A Minibinder for a GLPGLI Family Protein: Reading an Interface Change by Change

The target is a GLPGLI family protein from Flavobacteriaceae, and the sequence shown may be one domain of it.

Target sequence: MKTLKLFTGLLVIFVTFGWKTNNPNCKNSTYILNQVQEKYDSNQKWGTSEIKLHIQEPRVNNPQRYTKLNLKNSDDYFEMERFREDGIVKRILTGNGESKIFLNGESELSKAIIEQYRLNVERSLGHKKFYKLMYGLPMSLSNNFWEQIRPAQKAEYKGRDVYRVAMELKDEMISKHWTLIIEVETYTLLAIEFNHPEDPGKEEEIITFEGEFDINGMKIPRIRNWYIKGTNEYLGTDIIVEELK

The binder is a 63-residue minibinder built from helices.

Starting binder sequence: MITKEEAIKQAKRLKELFKKKKDKLTKEQKHTVIAILYVAEVGDLKAEKGAMEILKDILEKEE

Structure prediction before any mutation:
Amino acid sequence: MKTLKLFTGLLVIFVTFGWKTNNPNCKNSTYILNQVQEKYDSNQKWGTSEIKLHIQEPRVNNPQRYTKLNLKNSDDYFEMERFREDGIVKRILTGNGESKIFLNGESELSKAIIEQYRLNVERSLGHKKFYKLMYGLPMSLSNNFWEQIRPAQKAEYKGRDVYRVAMELKDEMISKHWTLIIEVETYTLLAIEFNHPEDPGKEEEIITFEGEFDINGMKIPRIRNWYIKGTNEYLGTDIIVEELK
Amino acid sequence: MITKEEAIKQAKRLKELFKKKKDKLTKEQKHTVIAILYVAEVGDLKAEKGAMEILKDILEKEE
Repeated sequence: MKTLKLFTGLLVIFVTFGWKTNNPNCKNSTYILNQVQEKYDSNQKWGTSEIKLHIQEPRVNNPQRYTKLNLKNSDDYFEMERFREDGIVKRILTGNGESKIFLNGESELSKAIIEQYRLNVERSLGHKKFYKLMYGLPMSLSNNFWEQIRPAQKAEYKGRDVYRVAMELKDEMISKHWTLIIEVETYTLLAIEFNHPEDPGKEEEIITFEGEFDINGMKIPRIRNWYIKGTNEYLGTDIIVEELK
Repeated sequence: MITKEEAIKQAKRLKELFKKKKDKLTKEQKHTVIAILYVAEVGDLKAEKGAMEILKDILEKEE
């Protein structure tokens, strides 16, 4: 009776831990994702790179917005400094968990200012997640990032033969469900759709990529345009303009 | 390094070239050009060389 209970308990544990299984048809998607990552980072430099970028980020209500980004991936260091008409916000997150936030160079800030400009560590963590993911594309799309990846499907996108590679993320970023749009002939990342299949009324977004920026022996998508997918409403542009020294 | 006045002159010239070529550009190319030209037109382009290279690649490249 003790032996049967122990065996039943082990069976339940193994079944529970095995419920997140890969789709048996996902081998072509894993291969395609590996080919995309090989195209952009053939020497696997991303994990140890220091990335310092000037990123122009014009938006309708902040047309002169730009960000100076510093990522040190070996140390898990994140720094951003965003320049807007209503102020300069600098956010630092060190690999050991320290957080520093400055508004116009000042770190001693009133509660009202902190609330107005959302100068809290949770917002900094969100920015870190965004910039590491989006400026590490496609290298940042490791199997630690997605929970499930679906078999690639061939389609046409703007007159080009593409793979559509759908994935469910472990942690939501813009959306829980992403669809990569990858050119068949070159393995170029052309776009990402941010889908909401479990909430059909929720607006879906698309980011489009053009050009490549060479840095540290890697290539990263340089020009990025954001749209509402269904309406084609333009949301903004992000442009890697130059590497910072 | 390009001066602010030189950047404004180049942006004005490339704006005229954009008017001539816009029907041949993709939606994304048009938004990219407009985004850069808008920043240059208000006199606050922070990375003039890199931005001008992107504009020239879109507008001055032969097909």

The site on the target is mostly a strand surface, with loops at its edges. Target strand residues I223, Y227, T237, I239 and V241 offer nonpolar or aromatic surface, while Q56, N225, R222 and E242 add polar and charged groups. Target loop residues P58, P63, Q64, K158, N232 and Y234 complete the site. Binder helix 2 supplies most of the contacts: E28 pairs with target K158, H31 and T32 hydrogen-bond to target Y227 and N225, and A35, I36, Y38 and V42 pack further along. From helix 3, I54 packs on target R222 and I223.

All structures here are computed, and each change is judged by how a structure prediction model scores the interface, not by a laboratory measurement. Each candidate below is compared with the baseline, the best design so far.

Candidate 1. The change is I34E, on binder helix 2. I34 has no steady contact with the target, so a nonpolar side chain gives way to a negatively charged one away from the interface. The candidate scores level with the baseline, which stays as it is. E34 has no steady target contact either, which probably explains why so large a shift in polarity matters so little.

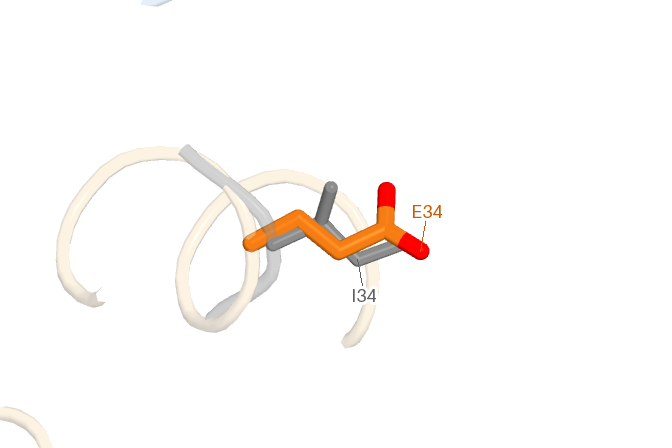
Close-up of I34E, with the old side chain in gray and the new one in orange; no target residue (these would be blue) is close enough to be drawn. In every panel, a dashed line is a polar contact in that particular model; some don't hold up in repeat predictions, and the text doesn't count them.

Candidate 2. Next comes V39I, also on helix 2. The binder's V39 makes only slight contact with target Q56, and isoleucine is a slightly larger nonpolar residue. Predicted binding is essentially unchanged, and the baseline is kept. I39 now packs on target Q56 and P58, while binder K27 comes close to target K158, a like charge. The added packing may be offset by that crowding of positive charge, though this is only an inference.

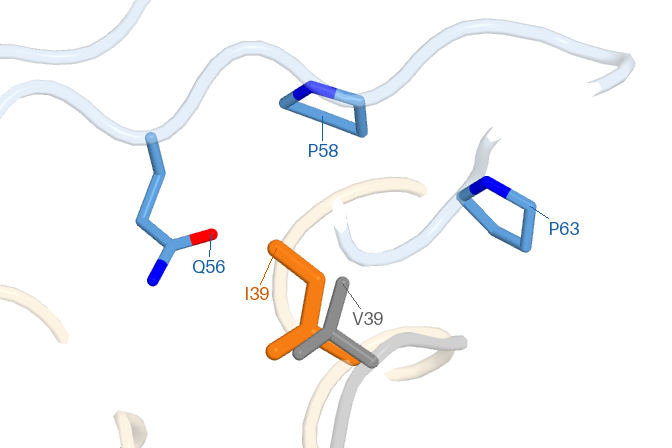
Close-up of V39I, with target residues Q56, P58 and P63.

Candidate 3. Four changes arrive together: H31L, K46L, A47L and I54L. In the baseline, H31 hydrogen-bonds to target Y227 and packs on Y227 and Y234; I54 packs on R222 and I223; A47 lightly meets H54, V241 and E242; K46 has no steady contact. The set is predicted to weaken binding, so the baseline stands. The model gives no reliable placement from which to read new contacts. Leucine cannot replace the hydrogen bond of H31, which may contribute, but the four effects cannot be separated.

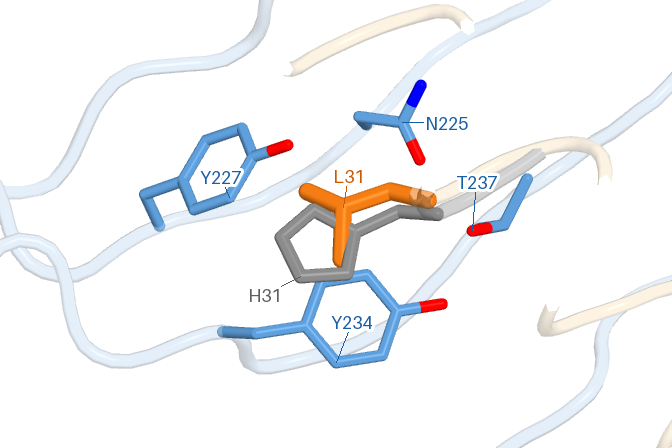
Close-up of H31L laid onto the earlier design's pose, with target residues N225, Y227, Y234 and T237.

Candidate 4. Here a single change, E28W, replaces a charged side chain with a large aromatic one. The binder's E28 forms a salt bridge with target K158 and packs on T208 and Y227. This candidate scores below the baseline, which is retained. The new pose is too uncertain to list contacts for W28. A likely reason is that tryptophan carries no negative charge to pair with K158.

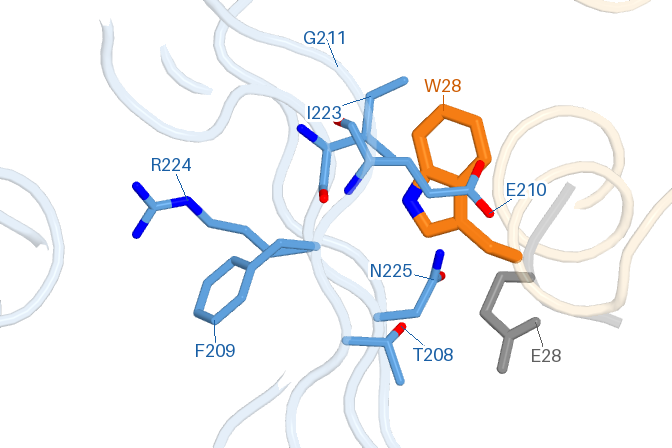
Close-up of E28W laid onto the earlier design's pose, with target residues T208, F209, E210, G211, I223, R224 and N225.

Candidate 5. This one combines H31N, Y38K, V39I and D44N. H31 bonds to and packs on target Y227 and also packs on Y234; Y38 packs on P63; V39 grazes Q56; D44, in a loop, has no steady contact. The result is a predicted loss, and the baseline does not move. No trustworthy new interface emerges. Both H31N and Y38K remove an aromatic ring that packs on the target, a plausible cause, but the group does not show which change matters.

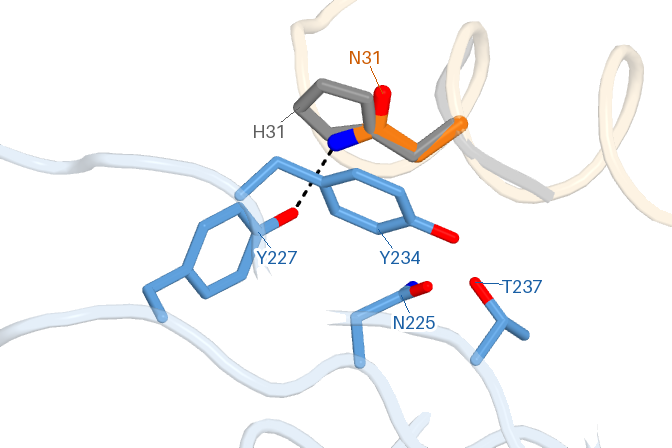
Close-up of H31N, with target residues N225, Y227, Y234 and T237.

Candidate 6. The changes are D44E, K46V, A51V and I54F. Only I54 has substantial contacts beforehand, packing on target R222 and I223; A51 just reaches V241, and D44 and K46 have no steady contact. Together they are predicted to weaken binding, leaving the baseline in place. The modelled pose is not dependable enough to show what the new side chains do. Added bulk at 51 and 54 may fit poorly, but neither change is tested alone here.

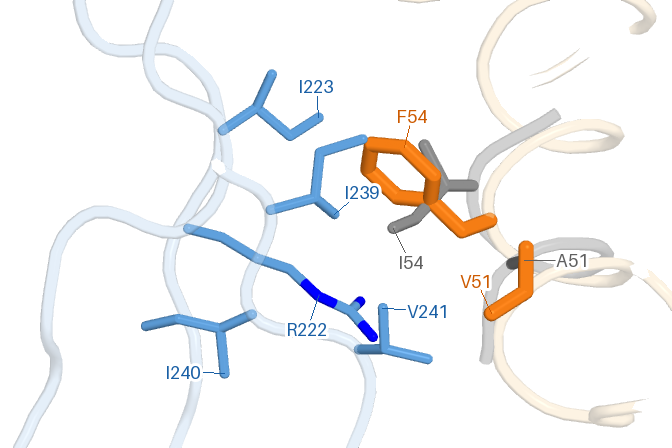
Close-up of I54F and A51V laid onto the earlier design's pose, with target residues R222, I223, I239, I240 and V241.

Candidate 7. Position 28 returns with E28L, exchanging the glutamate that bridges to target K158 and packs on T208 and Y227 for a nonpolar leucine. Again there is a predicted loss, and the baseline is unchanged. The model is unsure of the complex, so L28 has no contacts to report. As with tryptophan, the missing negative charge opposite K158 is the simplest explanation.

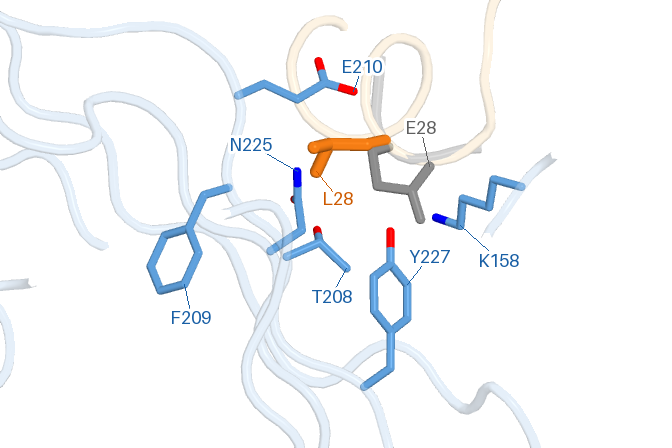
Close-up of E28L laid onto the earlier design's pose, with target residues K158, T208, F209, E210, N225 and Y227.

Candidate 8. Four changes are made at once: Y38F, V39I, V42N and K46G. Beforehand, Y38 packs on target P63, V39 touches Q56 lightly, V42 packs on Q64, and K46 has no steady contact. The combination is predicted to strengthen binding, and it becomes the new baseline. F38 still packs on P63, I39 packs on Q56 and P58, N42 adds a hydrogen bond to Q64 while still packing on it, and G46 only grazes E242. A polar partner for polar Q64 may help, though the gain belongs to the group.

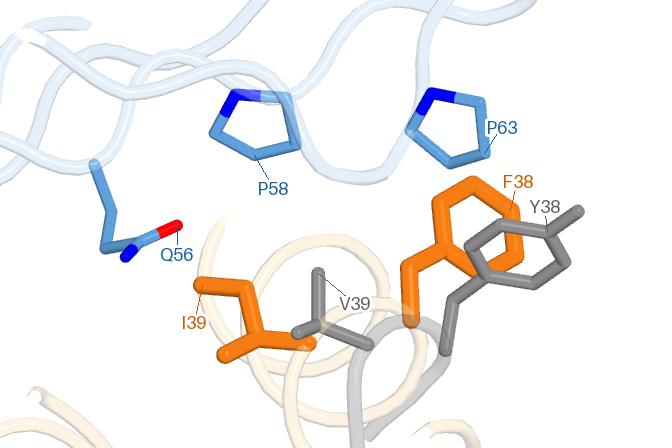
Close-up of V39I and Y38F, with target residues Q56, P58 and P63.

Candidate 9. The change is E28H, made on the new baseline. E28 still bridges to target K158 and packs on T208 and Y227; it also lies near the like charge of E210, and its backbone hydrogen-bonds to N225. The candidate scores far below the baseline, which holds. No confident arrangement is available for H28. Histidine can relieve the repulsion from E210, but it lacks the negative charge that suits K158, and that loss probably weighs more.

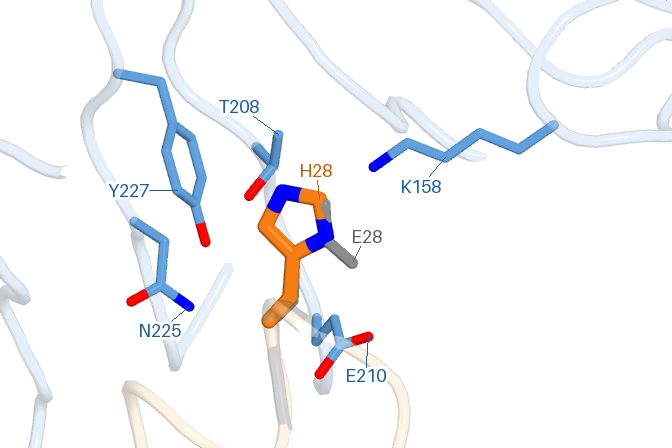
Close-up of E28H laid onto the earlier design's pose, with target residues K158, T208, E210, N225 and Y227.

Candidate 10. K27R, A35S, L45Y and E53M come together. K27 packs on target Y227 close to the like charge of K158, A35 packs on T237, L45 packs on Y66, and E53 lightly meets R222. There is a large predicted loss, so the baseline remains. The contacts of the new side chains cannot be read with confidence. E53M removes a negative charge near positive R222, which may hurt, but no single change can be blamed.

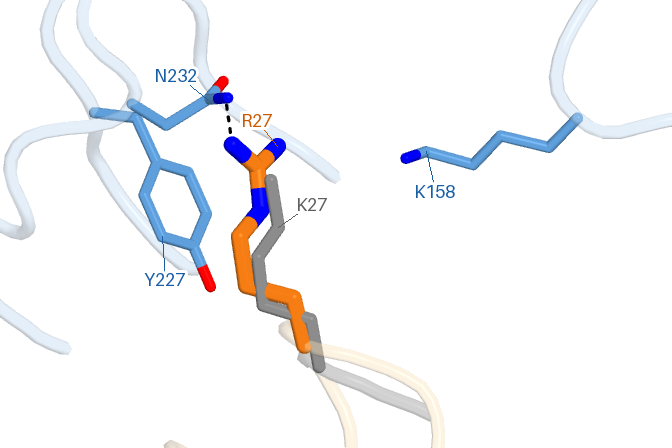
Close-up of K27R, with target residues K158, Y227 and N232.

Candidate 11. The set is K27R, E28R, N42H and L45E. K27 packs on target Y227 beside K158; E28 bridges to K158; N42 bonds to and packs on Q64; L45 packs on Y66. Predicted binding falls sharply, and the baseline is kept. Once more the modelled interface is unreliable. E28R places a positive charge where a negative one faces K158, a likely source of repulsion, although three other changes accompany it.

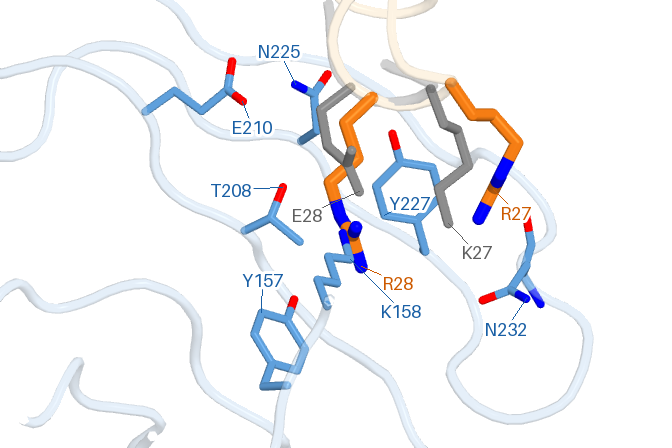
Close-up of E28R and K27R laid onto the earlier design's pose, with target residues Y157, K158, T208, E210, N225, Y227 and N232.

Candidate 12. A47N is tested alone on helix 3. In the current baseline, the small nonpolar A47 packs on target Q56. Asparagine is larger and polar. It is predicted to weaken binding, and the baseline stays. N47 makes only slight contact with V241 and E242, and the packing on Q56 is gone, which may account for the loss.

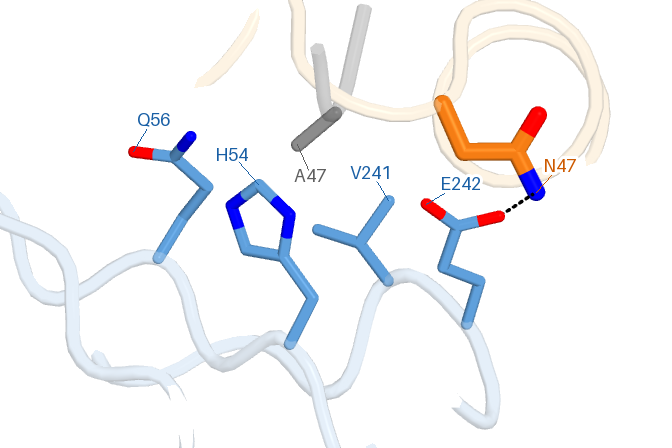
Close-up of A47N, with target residues H54, Q56, V241 and E242.

Candidate 13. I8D lies on binder helix 1, where I8 has no steady contact with the target. A nonpolar side chain becomes a negatively charged one. This candidate scores above the baseline and replaces it. D8 has no steady target contact either, so the contacts do not explain the gain.

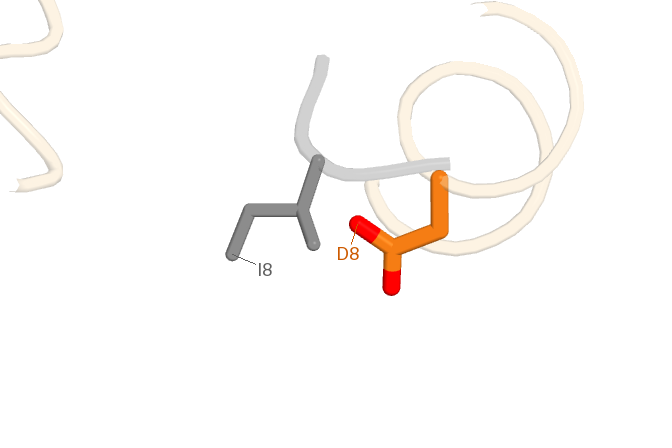
Close-up of I8D; no target residue is close enough to be drawn.

Candidate 14. The change is I36A, in the middle of helix 2, where I36 packs on target I239. Alanine removes most of that nonpolar side chain. Binding is predicted to strengthen by a large margin, and this candidate becomes the baseline. A36 just brushes I239, but binder I54 now packs on I239 and F38 gains packing on Q64. E28 loses its backbone hydrogen bond to N225, and N42 no longer packs on Q64. The smaller side chain may let its neighbors pack better.

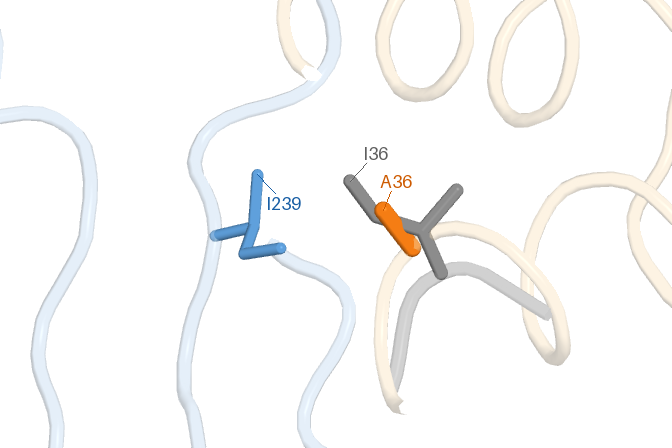
Close-up of I36A, with target residue I239.

Candidate 15. G50Y puts a large aromatic side chain on helix 3, where G50 lightly touches target R222 and V241. It scores far below the baseline, which is unchanged. The model offers no confident pose for Y50. Tyrosine is probably too big for a position that glycine fills so close to the target.

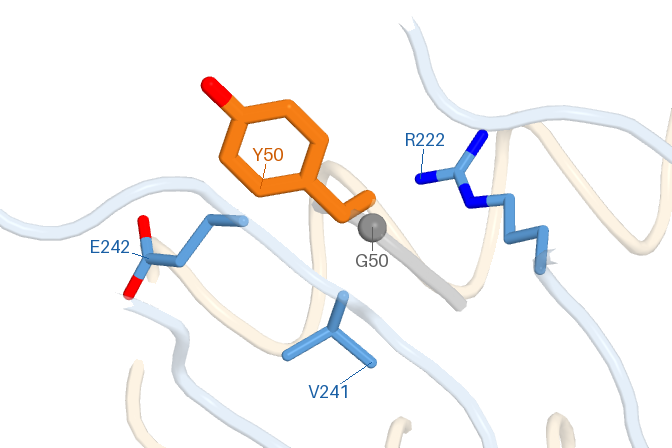
Close-up of G50Y, with target residues R222, V241 and E242.

Candidate 16. F38H replaces one aromatic side chain with a more polar one. F38 packs on target P63 and Q64. The outcome is a near tie, and the baseline stays. H38 still packs on P63 and hydrogen-bonds to its backbone, but the packing on Q64 is lost; the E28 backbone bond to N225 also returns. Gained polar contact may roughly balance lost packing.

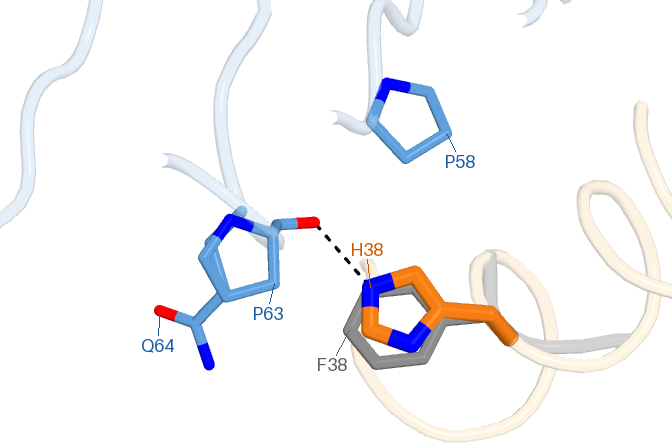
Close-up of F38H, with target residues P58, P63 and Q64.

The best design overall is candidate 14, which carries Y38F, V39I, V42N, K46G, I8D and I36A and is predicted to bind far more strongly than the start.

Best binder sequence: MITKEEADKQAKRLKELFKKKKDKLTKEQKHTVIAALFIAENGDLGAEKGAMEILKDILEKEE

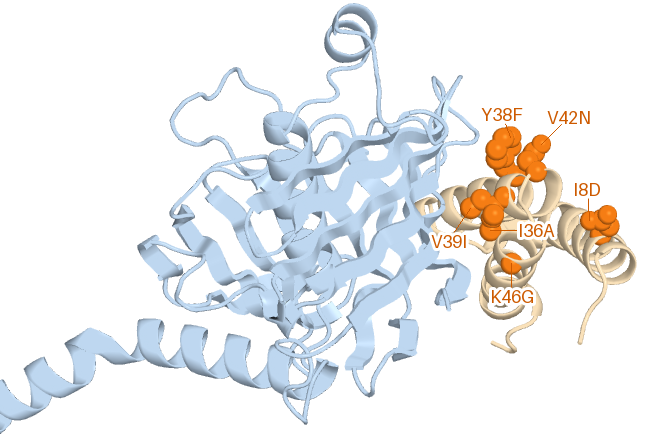
The whole final complex, with the target in pale blue, the binder in pale orange, and side chains that differ from the start as orange spheres.

What does this target want from a binder? The predictions favor a negative charge at binder position 28, facing target K158: tryptophan, leucine and histidine each lose when tested alone, and arginine loses within a group. Near target Y227 and Y234, H31 offers both packing and a hydrogen bond; its replacements lose, but only in groups. T32, which packs on I223 and bonds to N225, is never varied.

Along the middle of the site, small size matters. Alanine at 36 is strongly favored over isoleucine, alanine at 47 over asparagine, and glycine at 50 over tyrosine. At 38, an aromatic side chain suits P63, with phenylalanine and histidine about equal. Isoleucine at 39 packs well but brings no clear gain alone. I54 covers R222, I223 and I239, and E53 forms a salt bridge with R222 in the best design; changes at both lose only in company, so their value is less certain.

The predictions therefore advise against giving up the charge at 28 or adding bulk at 50. They also give a reason to test positions away from the interface, since I8D helps without touching the target, while I34E changes almost nothing.